# Mutating a minibinder against a Doublecortin domain

The target was the Doublecortin domain of serine/threonine-protein kinase GL21140 from Drosophila persimilis.

Target sequence: HRIKFYRNGDRFYPGITIPVSNERYRSFESLYEDLTRLLEENVKIPGAVRTIYDMVGKKITALEELEDGQSYVCSCNNENFKKVDYN

Starting binder sequence: SYAEEFKKLYKKLKTSEDKMFLIANIAHFYIKNNLEPDVELFKEMLKAIKELAKEGEIESYLIENYSYMLEKRIKEAQ

Backbone model:
């Protein structure tokens, strides 16, 4: 699966597309850790990635919910989902 | 120089949104391609971000995030 991740509320960030599979990530938490590392290289974030939303603000809670070719939004700490025109 | 080309393009843009997109696209291009920062260019981009902050049309958290990103890259290059 190739999945694009945006930073919550940053319409100017083009996102990062990464491969996601059970072989690459053994848990949803390990995906959060990798996304934290990758996002810190690209944008300022207020803390670790704690939540992944779909593009309408529905929480994603398992790797199996992520769909190939789709986009998602990374949220840090307890911030609320920001609906913007993601790039 | 790329700093001078940036200034020319920036002046032609009409909205704060488009100006911020120009800055962000350049910054993310450097990061994505692991390019060595162009300090003079990044300093001009920081000046532009400060002007955008005064205009008040771009959200403060975005102004702060992109300022932080550019300042960090300049420090790392010096």
């Amino acid at each position: 699966h190739r999945i694009k991740f945006y930073r919550n509320g940053d319409r100017f960030y083009p996102g990062i597309t990464i491969p996601v599979s059970n072989e690459r990530y053994r848990s949803f938490e390990s995906l959060y850790e990798d996304l934290t590392r990758l996002l810190e290289e690209n944008v300022k974030i207020p803390g670790a990635v704690r939540t992944i939303y779909d593009m309408v603000g529905k929480k994603i809670t398992a790797l199996e919910e992520l769909e190939d070719g789709q986009s998602y939004v990374c949220s840090c700490n307890n911030e609320n989902f920001k609906k913007v025109d993601y790039n | 120089s790329y700093a001078e080309e940036f200034k020319k393009l920036y002046k032609k843009l009409k909205t704060s949104e488009d100006k911020m997109f120009l800055i962000a696209n350049i910054a993310h291009f450097y990061i994505k391609n692991n390019l060595e920062p162009d300090v003079e260019l990044f300093k001009e981009m920081l000046k532009a971000i400060k002007e955008l902050a005064k205009e008040g049309e771009i959200e403060s958290y975005l102004i702060e995030n992109y300022s932080y990103m550019l300042e960090k890259r300049i420090k790392e290059a010096q």

All structures and binding changes described here were computed by a model that assessed predicted interfaces; none was measured.

## E17Q, M20F and F21D

Binder residues E17, M20 and F21, on helix 2, all lay against target F12, and E17 formed a salt bridge with target R11. Mutating them together brought a large predicted loss, so the starting design remained the current lead. The variant could not be placed reliably on the target. Removing the salt bridge and putting a carboxylate beside a hydrophobic ring may both have hurt.

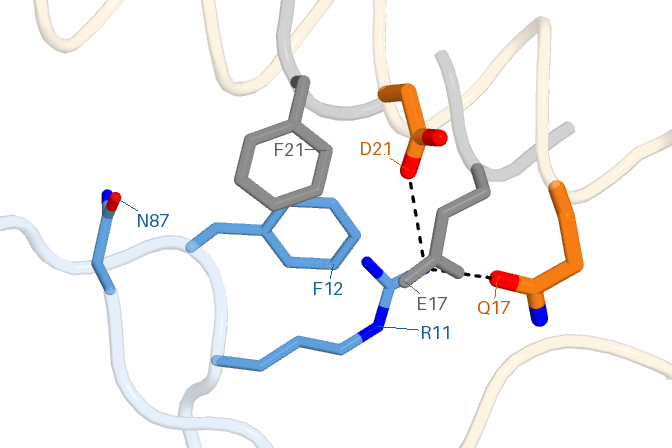
F21D and E17Q near target R11, F12 and N87, with old side chains gray, new ones orange and target residues blue. Dashes in these pictures mark polar contacts in a single prediction; the description keeps to bonds found in a majority of the models.

## F21R and E59D

Binder F21 touched target F12, while E59, in a binder loop, paired with target R11. These mutations were predicted to be neutral and were not kept. R21 still met F12, and the shorter D59 preserved the salt bridge. Arginine's long hydrocarbon stem probably stood in for the ring, although its charge lay near the similarly charged R11.

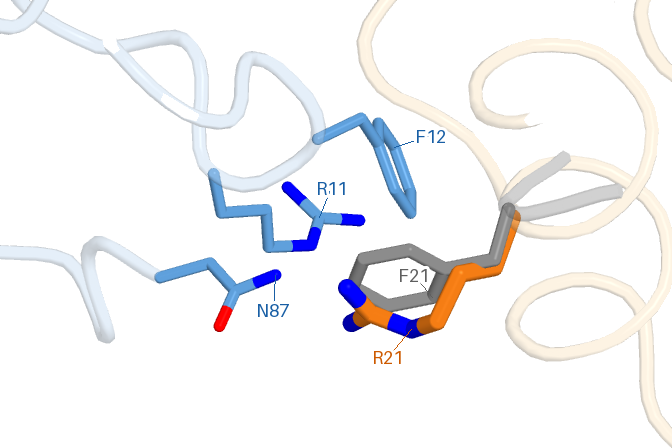
F21R beside target R11, F12 and N87.

## I31F and K72M

On helix 2, I31 rested against target N42; on helix 4, K72 only grazed target E40. The variant was a better predicted binder and became the current lead. F31 retained the N42 contact, while M72 had no consistent partner. Binder M69 now reached target K44, and binder R73 hydrogen-bonded to the backbone of target E41. Helix 4 may have settled more snugly, though neither mutation can be credited alone.

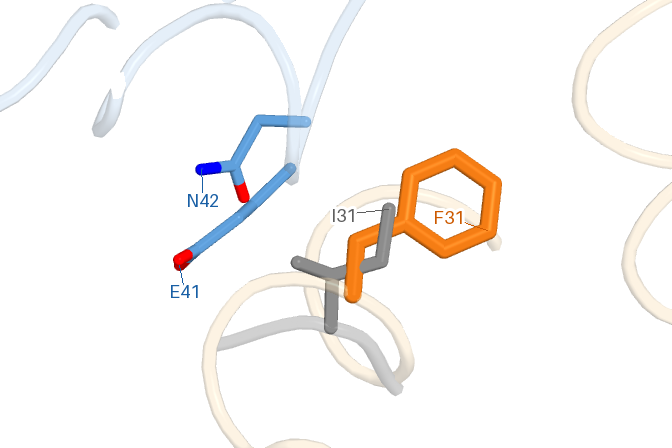
I31F beside target E41 and N42.

## F21R and E59D with F31 and M72 in place

In the current lead, F21 contacted target R11, F12 and N87, and E59 still paired with R11. Predicted binding was essentially unchanged, and the mutations were set aside. D59 held the salt bridge, while R21 touched F12 and hydrogen-bonded to the R11 backbone. Repulsion between the arginines may have offset that bond.

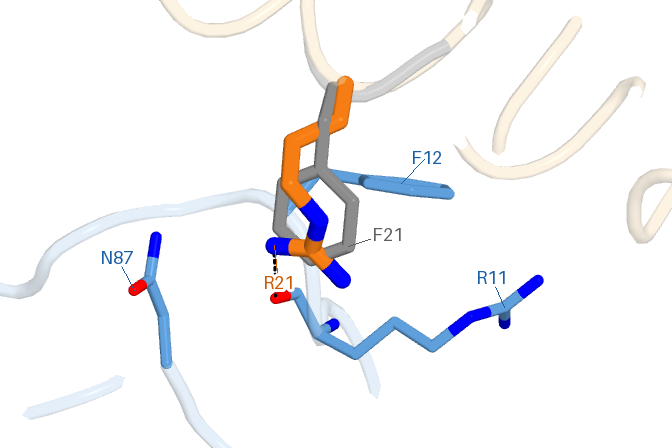
F21R with target R11, F12 and N87.

## H28W, F31H and N65W

Binder H28 sat against target Y13 and P14, F31 against target N42, and N65 against target K44. The combination was predicted to diminish binding and was dropped.

W28 added target R7 to its neighbors, W65 met target R7, D10 and V43, and H31 hydrogen-bonded to target E40 and the L38 backbone. However, binder Y68 and M69 both lost K44. The bulky tryptophans may have shifted helix 4, making new contacts at the expense of more useful ones.

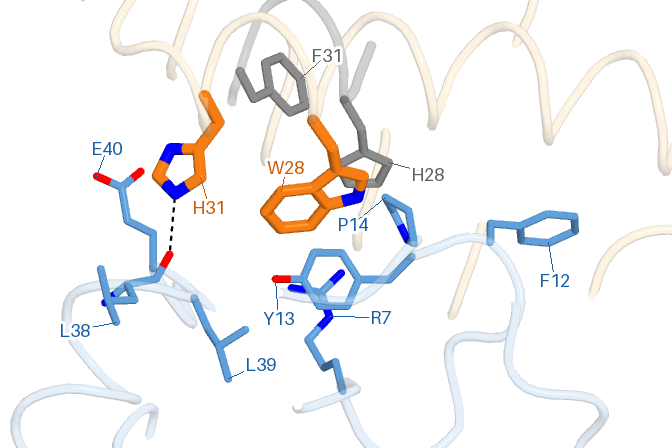
H28W and F31H among target R7, Y13, P14, L38 and E40.

## E59D and Y66R

Binder E59 paired with target R11. Y66, on helix 4, lay against target D10 and F12 and hydrogen-bonded to D10. This variant was probably a poorer predicted binder, and the current lead stood. R66 formed a salt bridge with D10 and touched target F12 and V43, but D59 no longer held R11. The new ion pair may have drawn the binder into a less favorable position.

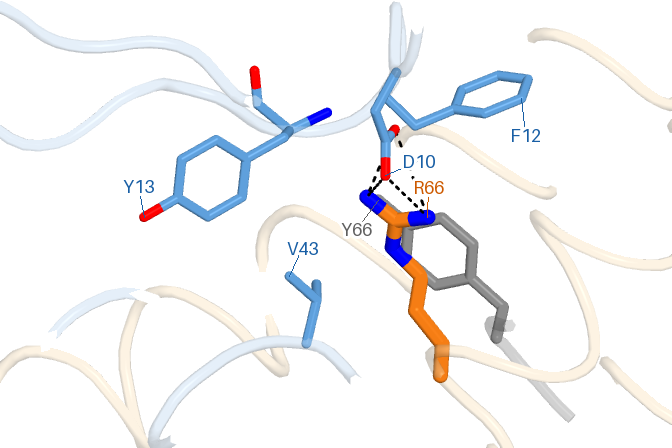
Y66R among target D10, F12, Y13 and V43.

## M20F and L62R

M20 on helix 2 and L62 on helix 4 both contacted target F12, with L62 also touching target D10. The pair was predicted to be strongly deleterious and was discarded. No dependable arrangement emerged, leaving the new contacts unknown. A rigid ring and a partly buried charge could each have disrupted the close fit around F12.

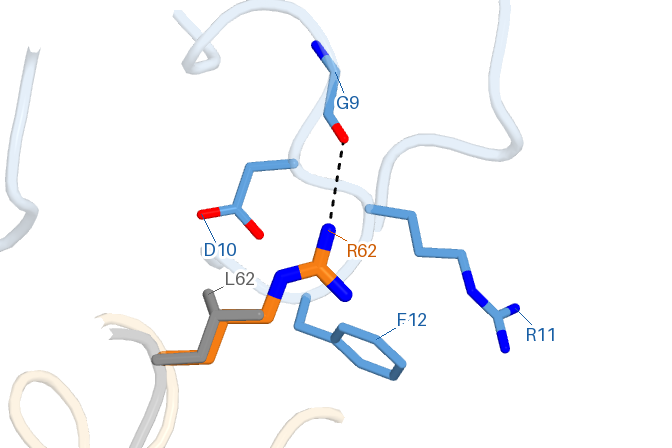
L62R near target G9, D10, R11 and F12, with the old binder superimposed on the new pose.

## M45L and E59D

M45, on binder helix 3, had no lasting target contact, whereas E59 paired with target R11. A slight predicted gain made this variant the current lead. D59 kept the salt bridge and L45 stayed off the interface, so the contacts did not explain the improvement.

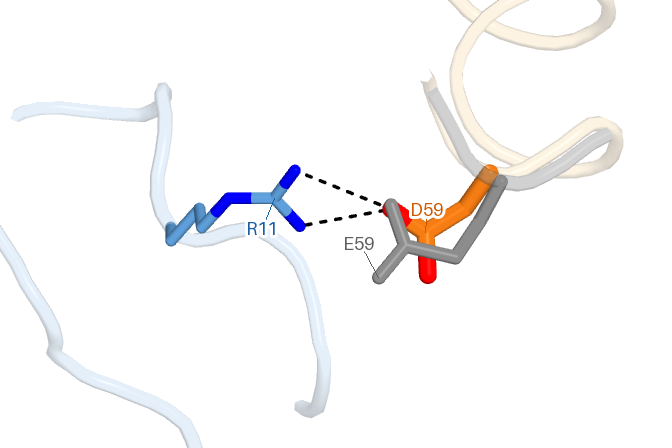
E59D beside target R11.

## E17W and N65E

Binder E17 paired with target R11 and touched target F12, while N65 leaned on target K44. These mutations were predicted to diminish binding sharply and were not retained. The modelled complex was too uncertain to assign contacts. Tryptophan could not replace the charge of E17, and any attraction between E65 and K44 apparently failed to compensate.

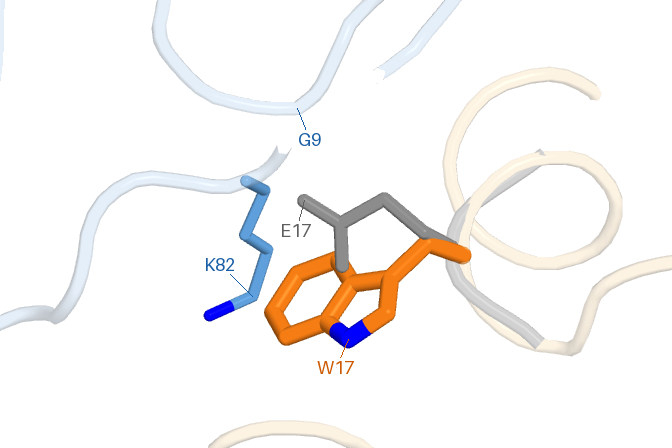
E17W with target G9 and K82, the old binder overlaid on the new pose.

## E17Y, F21Q and K32S

Binder E17 and F21 both touched target R11 and F12, with F21 also reaching target N87. The backbone of binder K32 hydrogen-bonded to target N42. The result was a predicted loss, leaving the current lead unchanged.

Y17 stayed against R11 and F12, Q21 hydrogen-bonded to N87 and the F12 backbone, and S32 added a bond to N42. Yet R11 lost its salt bridges to binder positions 17 and 59, suggesting that the added hydrogen bonds were a poor exchange for charge pairing.

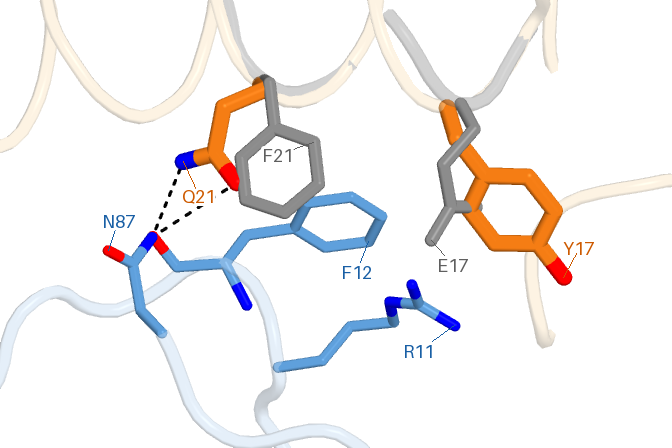
F21Q and E17Y beside target R11, F12 and N87.

## F21R, F29K and I49L

Binder F21 contacted target R11, F12 and N87; F29 on helix 2 and I49 on helix 3 had no stable target partners. Together the mutations were predicted to boost binding slightly, and the variant became the current lead. R21 touched only F12, without its earlier close approach to the charge of R11. K29 and L49 remained off the interface, so any contribution from them was presumably indirect.

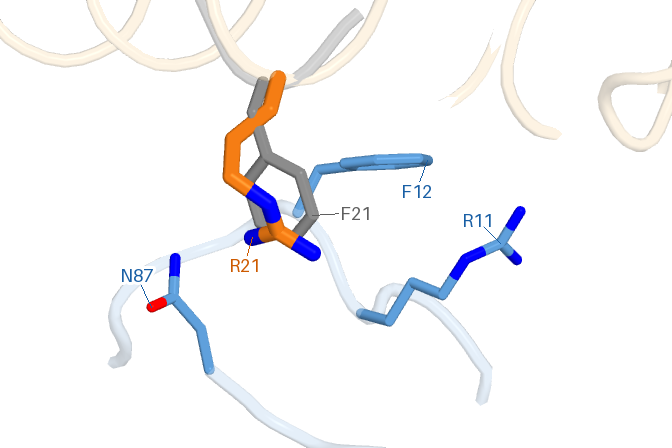
F21R near target R11, F12 and N87.

## R21I, H28F and I58L

Binder R21 touched target F12, H28 met target Y13 and P14, and loop residue I58 brushed target R11 and F12. This variant was a far poorer predicted binder and was dropped.

I21 kept F12, L58 grazed R11, and F28 extended its contacts to target N42 and V43. Meanwhile, binder A24 lost F12, and binder K32 lost its bond to N42. Helix 2 may have been displaced, though the responsible mutation was unclear.

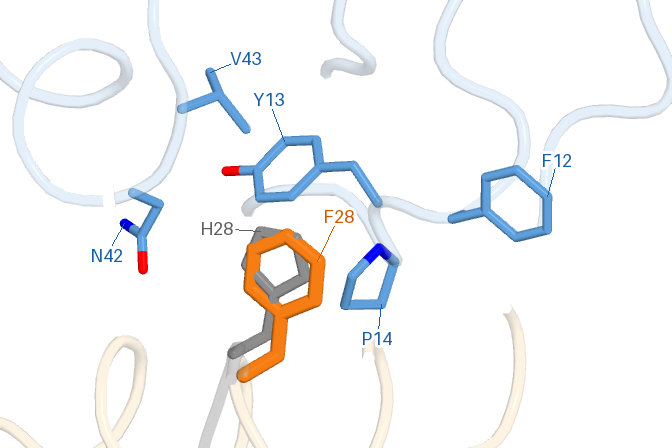
H28F among target F12, Y13, P14, N42 and V43.

## R21H, H28Y and Y66W

Binder R21 and Y66 contacted target F12, Y66 also hydrogen-bonded to target D10, and H28 lay against target Y13 and P14. The set was predicted to be neutral and was not carried forward.

H21 retained F12, and W66 preserved the D10 bond while moving against Y13. Y28 kept the histidine's contacts, touched target N42 and hydrogen-bonded to the backbone of target G15. That bond, which a phenylalanine side chain cannot make, may have balanced the loss of binder K32's bond to N42.

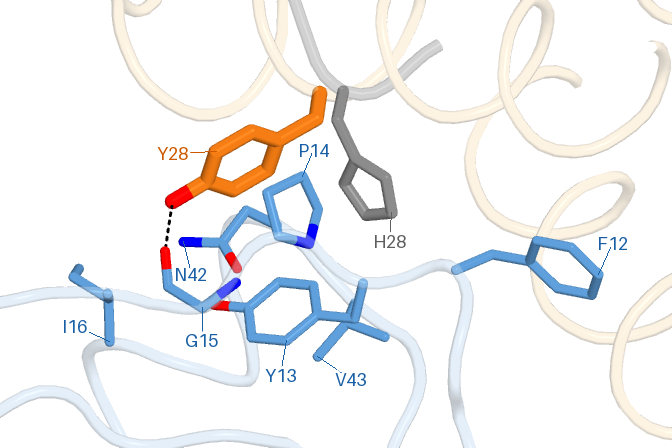
H28Y among target Y13, P14, G15 and N42.

## E17Q and H28K

Binder E17 paired with target R11 and touched target F12, while H28 rested on target Y13 and P14. A large predicted loss followed, and the current lead stayed. The model found no convincing placement for the variant. Neutralizing the acid and exchanging a flat ring for a flexible cation plausibly weakened both sites.

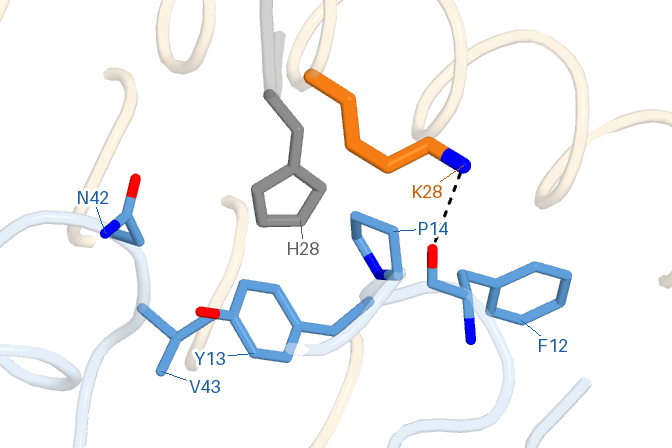
H28K among target F12, Y13, P14, N42 and V43.

## The final design and what the target favors

The best design came from the F21R, F29K and I49L variant, which also carried I31F, K72M, M45L and E59D. It was a far better predicted binder than the start, with a confidently modelled interface.

Final binder sequence: SYAEEFKKLYKKLKTSEDKMRLIANIAHKYFKNNLEPDVELFKELLKALKELAKEGEIDSYLIENYSYMLEMRIKEAQ

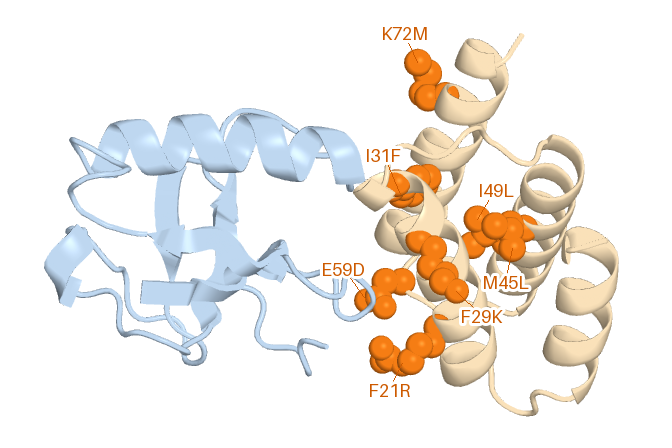
The final complex, with the target pale blue, the binder pale orange and side chains that differ from the start as orange spheres.

The predictions favored surrounding target F12 with nonpolar surface from binder M20, A24, L62 and Y66, and pairing target R11 with acids at binder positions 17 and 59. Position 21 accepted phenylalanine, arginine or histidine. Rings able to hydrogen-bond suited position 28, against target Y13 and P14, and position 66, beside target D10. Binder F31, K32, N65, Y68, M69 and R73 engaged target E41 through K44 with packing and backbone hydrogen bonds, while binder Y61 held target G9.

The predictions disfavored every variant that replaced binder E17, put phenylalanine at 20, or introduced charge at 28 or 62, and probably the one with arginine at 66. Variants with aspartate at 21, phenylalanine or tryptophan at 28, or a replacement for N65 also fared poorly. Because these mutations always came with others, each is a warning rather than an isolated cause.